Nanobody mutations against DNA protection during starvation protein 2

Target, DNA protection during starvation protein 2: MATTTATAKKSTAPAAPRNKRRPARGGVGAELTKEQNAEQGFQASESLSANLQRVLVDLIELSLQGKQAHWNVVGTNFRDTHLQLDEIIEAAREFADTVAERMRALHALPDGRSDVVAETTTLPEIPQGEIATSEVVDLMTERLDDVATTCRDVHDDVDEEDPTSADILHTILERVEQLSWMVSAENRTPRR

Starting nanobody: DVQLVESGGGLVHPGGSLRLSCAASGRTDDDMTMGWFRQAPGKDREFVAAIGGIGGFTYYADSVQGRFTISRDNDKNSVYLQMNSLKPEDTAVYYCAARGRDSGDGKNSIKFYWGRGTQVTVSS

Predicted starting complex, target first:
């Protein structure tokens, strides 16, 4: 099967709904006293830190599941699927770095330890073992959509405190939704 | 099930314009991503453009960027492809596609729906 790939261009950023968040383990500092805030300058609140940590762990998990699928995919067109998975993995890793660096600029502590990621990610577990190409498409499309949902869930609270972080979320949303459409469409194009 | 019906294809001279329409009916959701693919004779079907549901982000193939514009009217469950500055290379059957999720017995599977296609011919 020949695959057709194309670069997509983004247009608008969505508004994200408010959501209750699960505290991130080890990635969220204690609330600072007024004196500590004055001495350290601009500081992320506990809420901002927790919201960015939620995005971080889902991006890390996306990259891990992308690799898991990459190693274990079987069936027709696995080479094209490998290329798509490589794009997802690369984007997830680049965005995780961007989010973590923003957290550090805001004096928050990113926490990407494997046990923290496993305990706090919102992404569903990926099956163990061999995965058919069509199933990889469904699984990764769902995970990409879940990352987009997390970004939308935290967006308004993030934007209220730190618009620069919200701009980062917009960039993530646009790329993740682009990848989701492209992955989902390729295995479902009818043959003529 | 979702049914997609394309219209607006035809014959135009190079440099001309056409507007394709795709009407969706049946079990439609506002958050369905919709888009266009095309297939030229003897070639594989290729992506042209897509528009997201709630967020409304648009995506274009490099070969059509700047010339084609996708838009959506949720009240009419329709998506449109405005094609300007048409080239002979744009000659193809254009297919509407829609992506949704099946929320049935908890599997949440991705479903794709395809139209029958509409012919676009760009010729002197």
């Amino acid at each position: 099967m020949a695959t057709t790939t194309a670069t997509a261009k983004k247009s608008t950023a969505p508004a994200a709904p408010r959501n209750k968040r699960r505290p991130a383990r080890g990635g969220v500092g204690a609330e600072l006293t007024k004196e500590q805030n004055a001495e350290q300058g601009f500081q992320a609140s506990e809420s901002l830190s927790a919201n960015l940590q939620r995005v971080l762990v889902d991006l890390i998990e996306l990259s891990l599941q992308g690799k898991q699928a990459h190693w274990n995919v079987v069936g027709t067109n696995f080479r094209d699927t490998h290329l798509q998975l490589d794009e997802i993995i690369e984007a997830a890793r680049e965005f995780a770095d961007t989010v973590a660096e923003r957290m550090r600029a805001l004096h928050a502590l990113p926490d990407g330890r494997s046990d923290v990621v496993a305990e706090t990610t919102t992404l569903p577990e990926i099956p163990q073992g061999e995965i058919a190409t069509s199933e990889v498409v469904d699984l990764m499309t769902e995970r990409l959509d879940d990352v987009a949902t997390t970004c939308r869930d935290v967006h308004d609270d993030v934007d209220e405190e730190d618009p620069t972080s919200a701009d980062i979320l917009h960039t993530i949303l646009e790329r993740v939704e682009q990848l989701s459409w492209m992955v989902s469409a390729e295995n479902r194009t009818p043959r003529r | 099930d979702v049914q997609l019906v394309e219209s607006g294809g035809g014959l135009v001279h190079p440099g001309g314009s056409l507007r394709l329409s795709c009407a969706a009916s049946g079990r439609t959701d506002d958050d369905m991503t919709m888009g266009w693919f095309r297939q030229a004779p003897g070639k594989d079907r290729e992506f042209v453009a897509a528009i997201g549901g709630i967020g409304g982000f648009t995506y274009y193939a490099d070969s059509v960027q700047g010339r084609f514009t996708i838009s959506r009217d949720n009240d009419k469950n329709s998506v449109y492809l405005q094609m300007n500055s048409l080239k002979p290379e744009d000659t193809a059957v254009y297919y509407c596609a829609a992506r949704g999720r099946d929320s049935g017995d908890g599997k949440n599977s991705i479903k794709f729906y395809w139209g029958r296609g509409t012919q676009v011919t760009v010729s002197s």

The site was a mostly helical surface around target W181, with an adjoining loop at target R188 to P190. Binder T33, F37, F47, A50, R99 and F112 surrounded the tryptophan, while binder R99 and R101 formed salt bridges with target D145. Numbering is sequential along each chain, not by an antibody scheme, and residues belong to the binder unless marked as the target's. All structures and binding effects here came from computation, not measurement.

Round 1 tried I54→F in CDR2, where the isoleucine had no consistent target contact. The result was a predicted loss. The variant could not be placed reliably, so no contacts explained it.

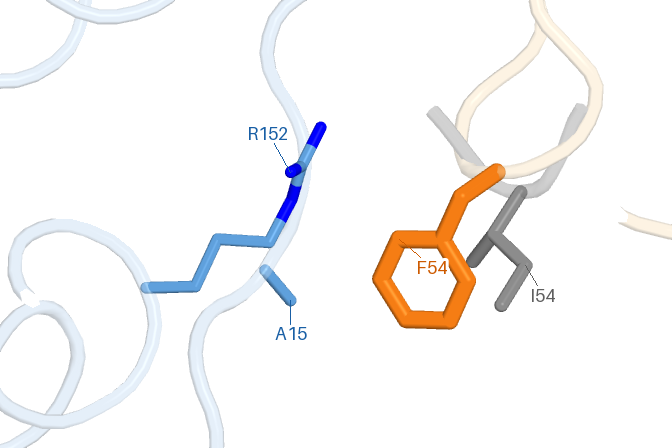
I54→F overlaid on the earlier pose near target A15 and R152, with the old side chain gray, the new one orange and target residues blue. Each close-up shows one of several predicted models, with close polar atoms joined by dashes; the text follows the consensus of the predictions, so the two can differ.

Round 2 made F57→W, enlarging a CDR2 ring that rested on target L173 and E174. The modelled interaction was about as strong as before, and the starting design stayed. In a shifted pose, W57 lay against target E174, E177 and Q178 and hydrogen-bonded to target E177, apparently an even exchange of contacts.

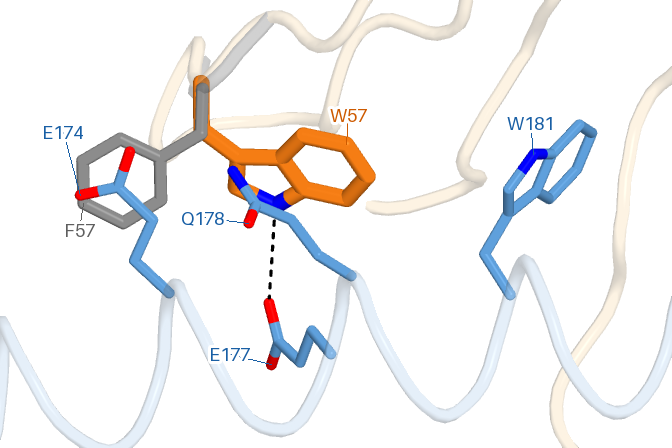
F57→W with target E174, E177, Q178 and W181, the old binder overlaid on the new pose.

Round 3, Y59→F, removed the hydroxyl from a CDR2 residue lying against target E177 and Q178. The calculation favored it, and it became the best design so far. The binder shifted, with F59 touching target Q178 and W181. A less polar ring probably fitted better beside the tryptophan, having no hydroxyl to strip of water.

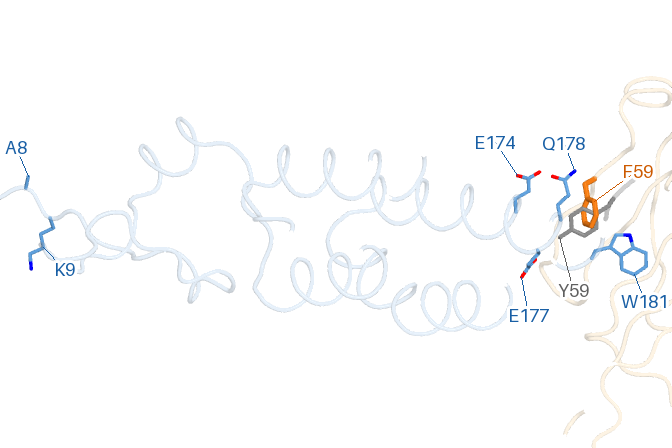
Y59→F with target E174, E177, Q178 and W181.

Round 4 combined F59→I/R99→G. F59 had touched target Q178 and W181. R99, in CDR3, had paired with target D145, hydrogen-bonded to target S180 and S184, and leaned on target W181. A large predicted loss followed, with no dependable pose. Removing both a ring and a long side chain may have uncovered the tryptophan, though neither mutation was tested alone.

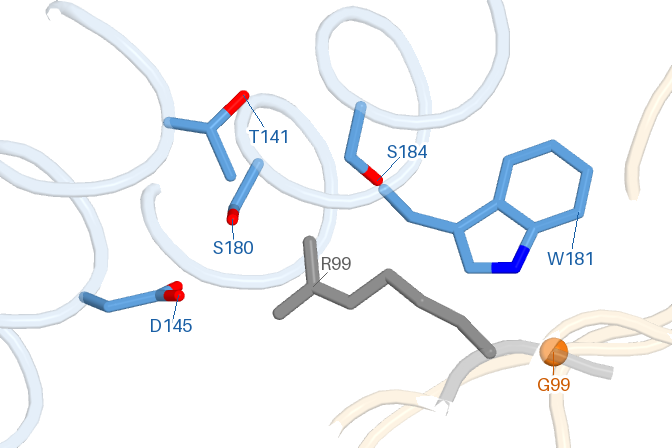
R99→G with target D145, S180, W181 and S184.

Round 5 tried G35→L/R99→T. G35 in CDR1 had only grazed target W181, while R99 contacted target D145, S180, W181 and S184. The pair was computed to be unfavorable. L35 reached target W181 in a shifted pose, but T99 hardly did, and F37 and F112 lost contact with it. The leucine may have displaced those rings, or the threonine may have been too short.

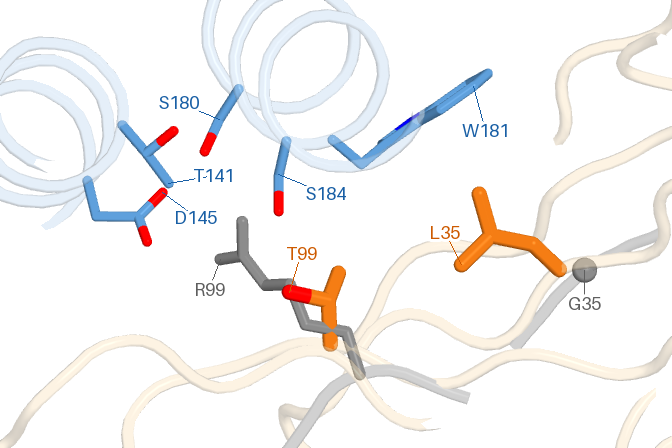
G35→L/R99→T with target D145, S180, W181 and S184.

Round 6 made R99→M alone, replacing the same arginine with its salt bridge and hydrogen bonds. Predicted binding was essentially unchanged, and the mutation was not kept. M99 lay against target S180 and W181, R101 gained a salt bridge to target D146, and I110 met target E142 and D145. A long nonpolar chain, helped by these neighbors, seemed to compensate for the lost polar contacts.

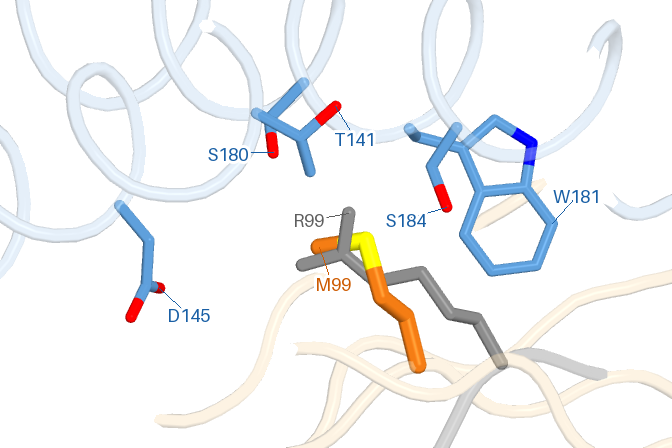
R99→M with target T141, D145, S180, W181 and S184.

Round 7 joined I54→F/R99→M on the F59 design. I54 had no regular partner, and R99 still engaged target D145, S180, W181 and S184. The modelled interaction got stronger, and both mutations were carried forward. The pose moved, putting F54 against target R152, H155, H170 and L173, and M99 against target S180 and W181. D31 gained a salt bridge to target R152, while F112 left target R188.

Only F54 distinguished this variant from round 6, suggesting that the gain came from the ring settling among histidine, leucine and arginine side chains. Given round 1, that benefit apparently depended on F59, M99 or both.

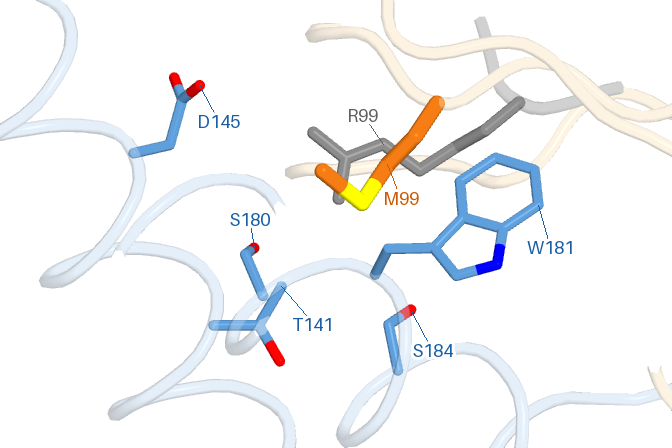
R99→M, one of the paired mutations, with target D145, S180, W181 and S184.

Round 8 tested G35→A/F112→M. G35 had brushed target W181, and F112 in CDR3 had covered target W181, S184 and A185. The calculation strongly disfavored the pair and gave no reliable pose. Crowding by the added methyl group and loss of the ring were both possible causes.

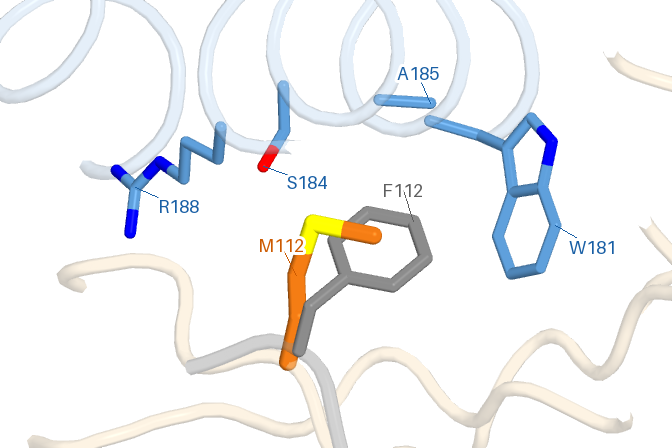
F112→M overlaid on the earlier pose with target W181, S184, A185 and R188.

Round 9 made S109→R at a CDR3 serine just within reach of target E142. It was computed to be roughly neutral and was not kept. R109 formed a salt bridge with target E142, but R101 lost its bridge to target D146 and sat near the like charge of target R152. These effects may have cancelled.

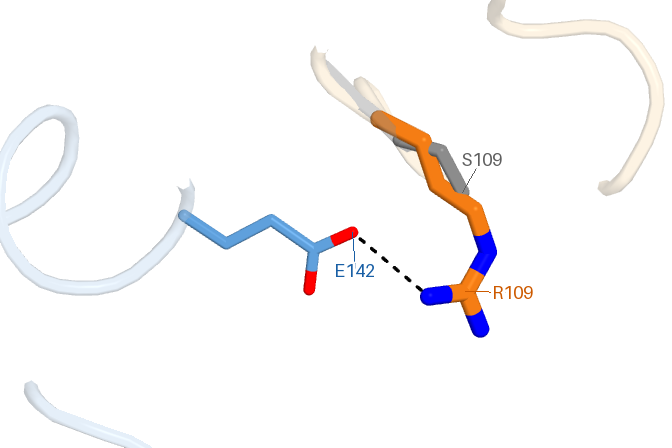
S109→R with target E142.

Round 10, F54→N/F112→Q, replaced two rings with amides. F54 had touched target R152, H155, H170 and L173, and F112 had touched target W181, S184 and A185. The predicted loss was large, leaving the pose uncertain. Polar amides were probably poor substitutes for nonpolar packing at one or both positions.

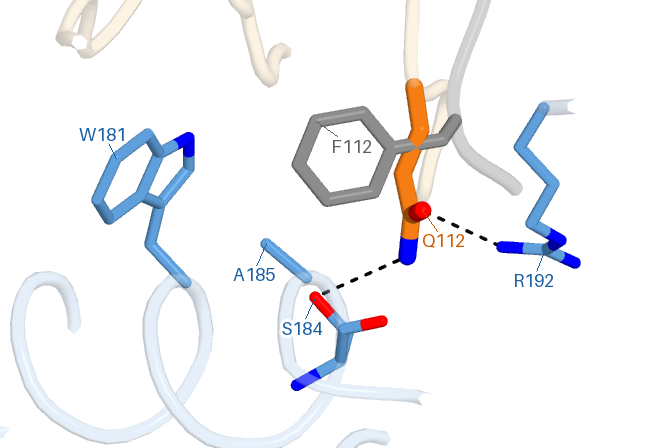
F112→Q with target W181, S184, A185 and R192.

Round 11 tried G52→R/F112→A. G52 in CDR2 had minimal contact with target E177, and F112 lay over target W181, S184 and A185. The modelled interaction got much weaker, and no trustworthy placement emerged. Arginine may have lacked room despite the nearby acid, or alanine may have left a gap beside the tryptophan.

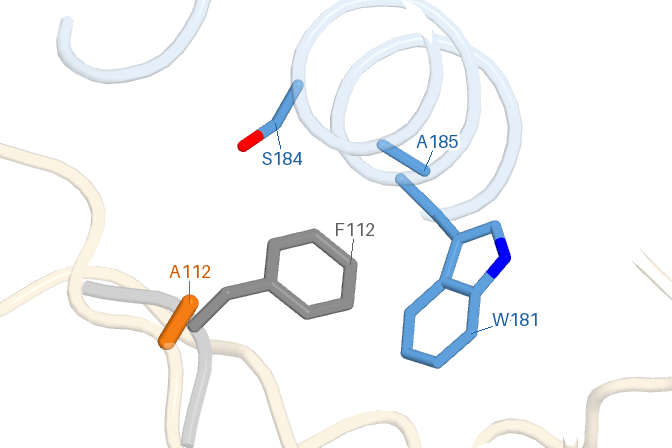
F112→A overlaid on the earlier pose with target W181, S184 and A185.

Round 12 paired G35→A/F112→V, again changing the glycine at the edge of target W181 and the ring against it. This was computed to be highly unfavorable, with no settled pose. Sharing A35 with round 8 made crowding there plausible, but the short, branched valine could also have been responsible.

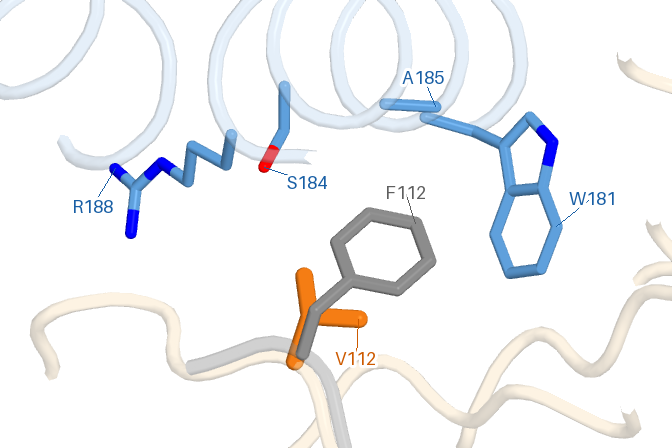
F112→V overlaid on the earlier pose with target W181, S184, A185 and R188.

Round 13 made G56→A at a CDR2 position with no lasting target contact. It brought a large predicted loss. There was no reliable pose, and contacts offered no explanation. The loop may have needed a backbone conformation that glycine adopts more easily than alanine.

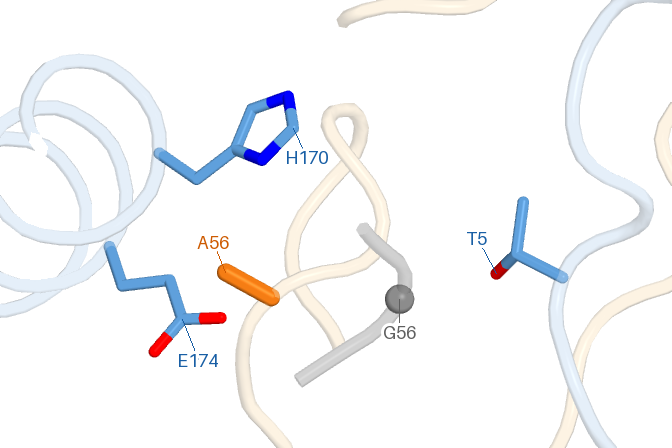
G56→A overlaid on the earlier pose with target T5, H170 and E174.

Round 14, F57→Y, added a hydroxyl to a ring then resting on target E174, E177 and Q178. It was strongly disfavored by the calculation. The binder moved, placing Y57 against target T171 and E174. Backbone hydrogen bonds linked F54, G55 and Y57 to target E174, and T33 bonded to target E177. However, F47 and F59 came off target W181, and D31 lost its packing on target R152. The new bonds apparently could not repay the lost packing.

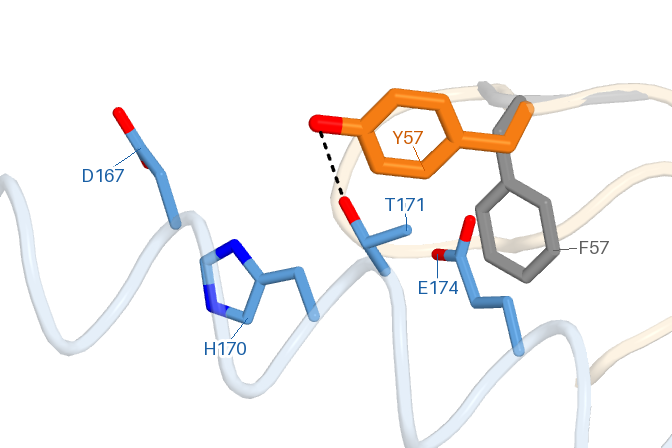
F57→Y with target D167, H170, T171 and E174, the old binder overlaid on the new pose.

Round 15 made F112→L alone, replacing the ring over target W181, S184 and A185. This was a predicted gain and was kept. In the shifted pose, L112 touched only target W181. A97 also reached that tryptophan, while T33 hydrogen-bonded to target E177 and M99 packed against it. D31, R45 and F57 lost packing on target R152, T189 and E177, respectively. The smaller leucine may have preserved nonpolar cover while letting its neighbors settle closer.

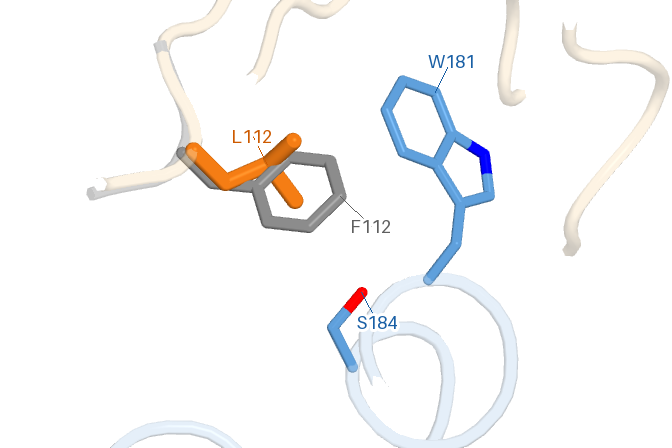
F112→L with target W181 and S184, the old binder overlaid on the new pose.

The best design overall carried I54→F/Y59→F/R99→M/F112→L. It showed a large predicted gain over the start, with moderate confidence in the modelled interface.

Final nanobody: DVQLVESGGGLVHPGGSLRLSCAASGRTDDDMTMGWFRQAPGKDREFVAAIGGFGGFTFYADSVQGRFTISRDNDKNSVYLQMNSLKPEDTAVYYCAAMGRDSGDGKNSIKLYWGRGTQVTVSS

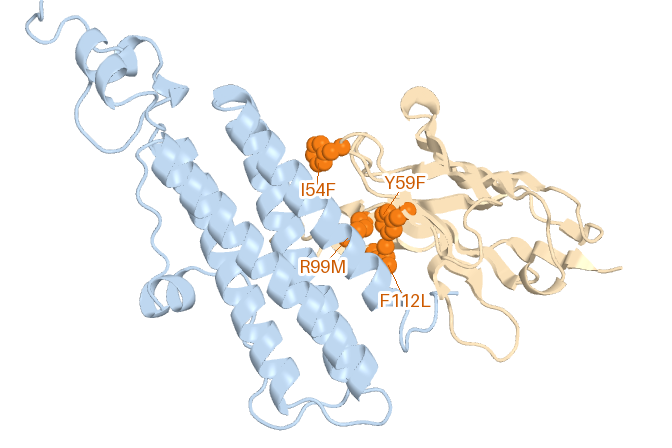
The final complex, with the target pale blue, the binder pale orange and side chains that differ from the start as orange spheres.

Overall, the predictions favored a largely nonpolar enclosure for target W181, built from T33, F37, F47, A50, F59, A97, M99 and L112. Phenylalanine was preferred to tyrosine at 59, and leucine to phenylalanine at 112. Position 99 accepted a long side chain, either arginine or methionine. With F59 and M99 present, an aromatic ring at 54 added a second patch on target H155, H170 and L173. Polar contacts completed the final model: D31 with target R152, T33 with target E177, and R101 with target D153.

The predictions argued for keeping G56 and avoiding tyrosine at 57. They also disfavored variants that enlarged G35 or G52, put a short residue at 99, or placed amides at 54 and 112, although those mutations were tested only in pairs. Extra hydrogen bonds or salt bridges did not by themselves bring a predicted gain, least of all when packing on target W181 was lost.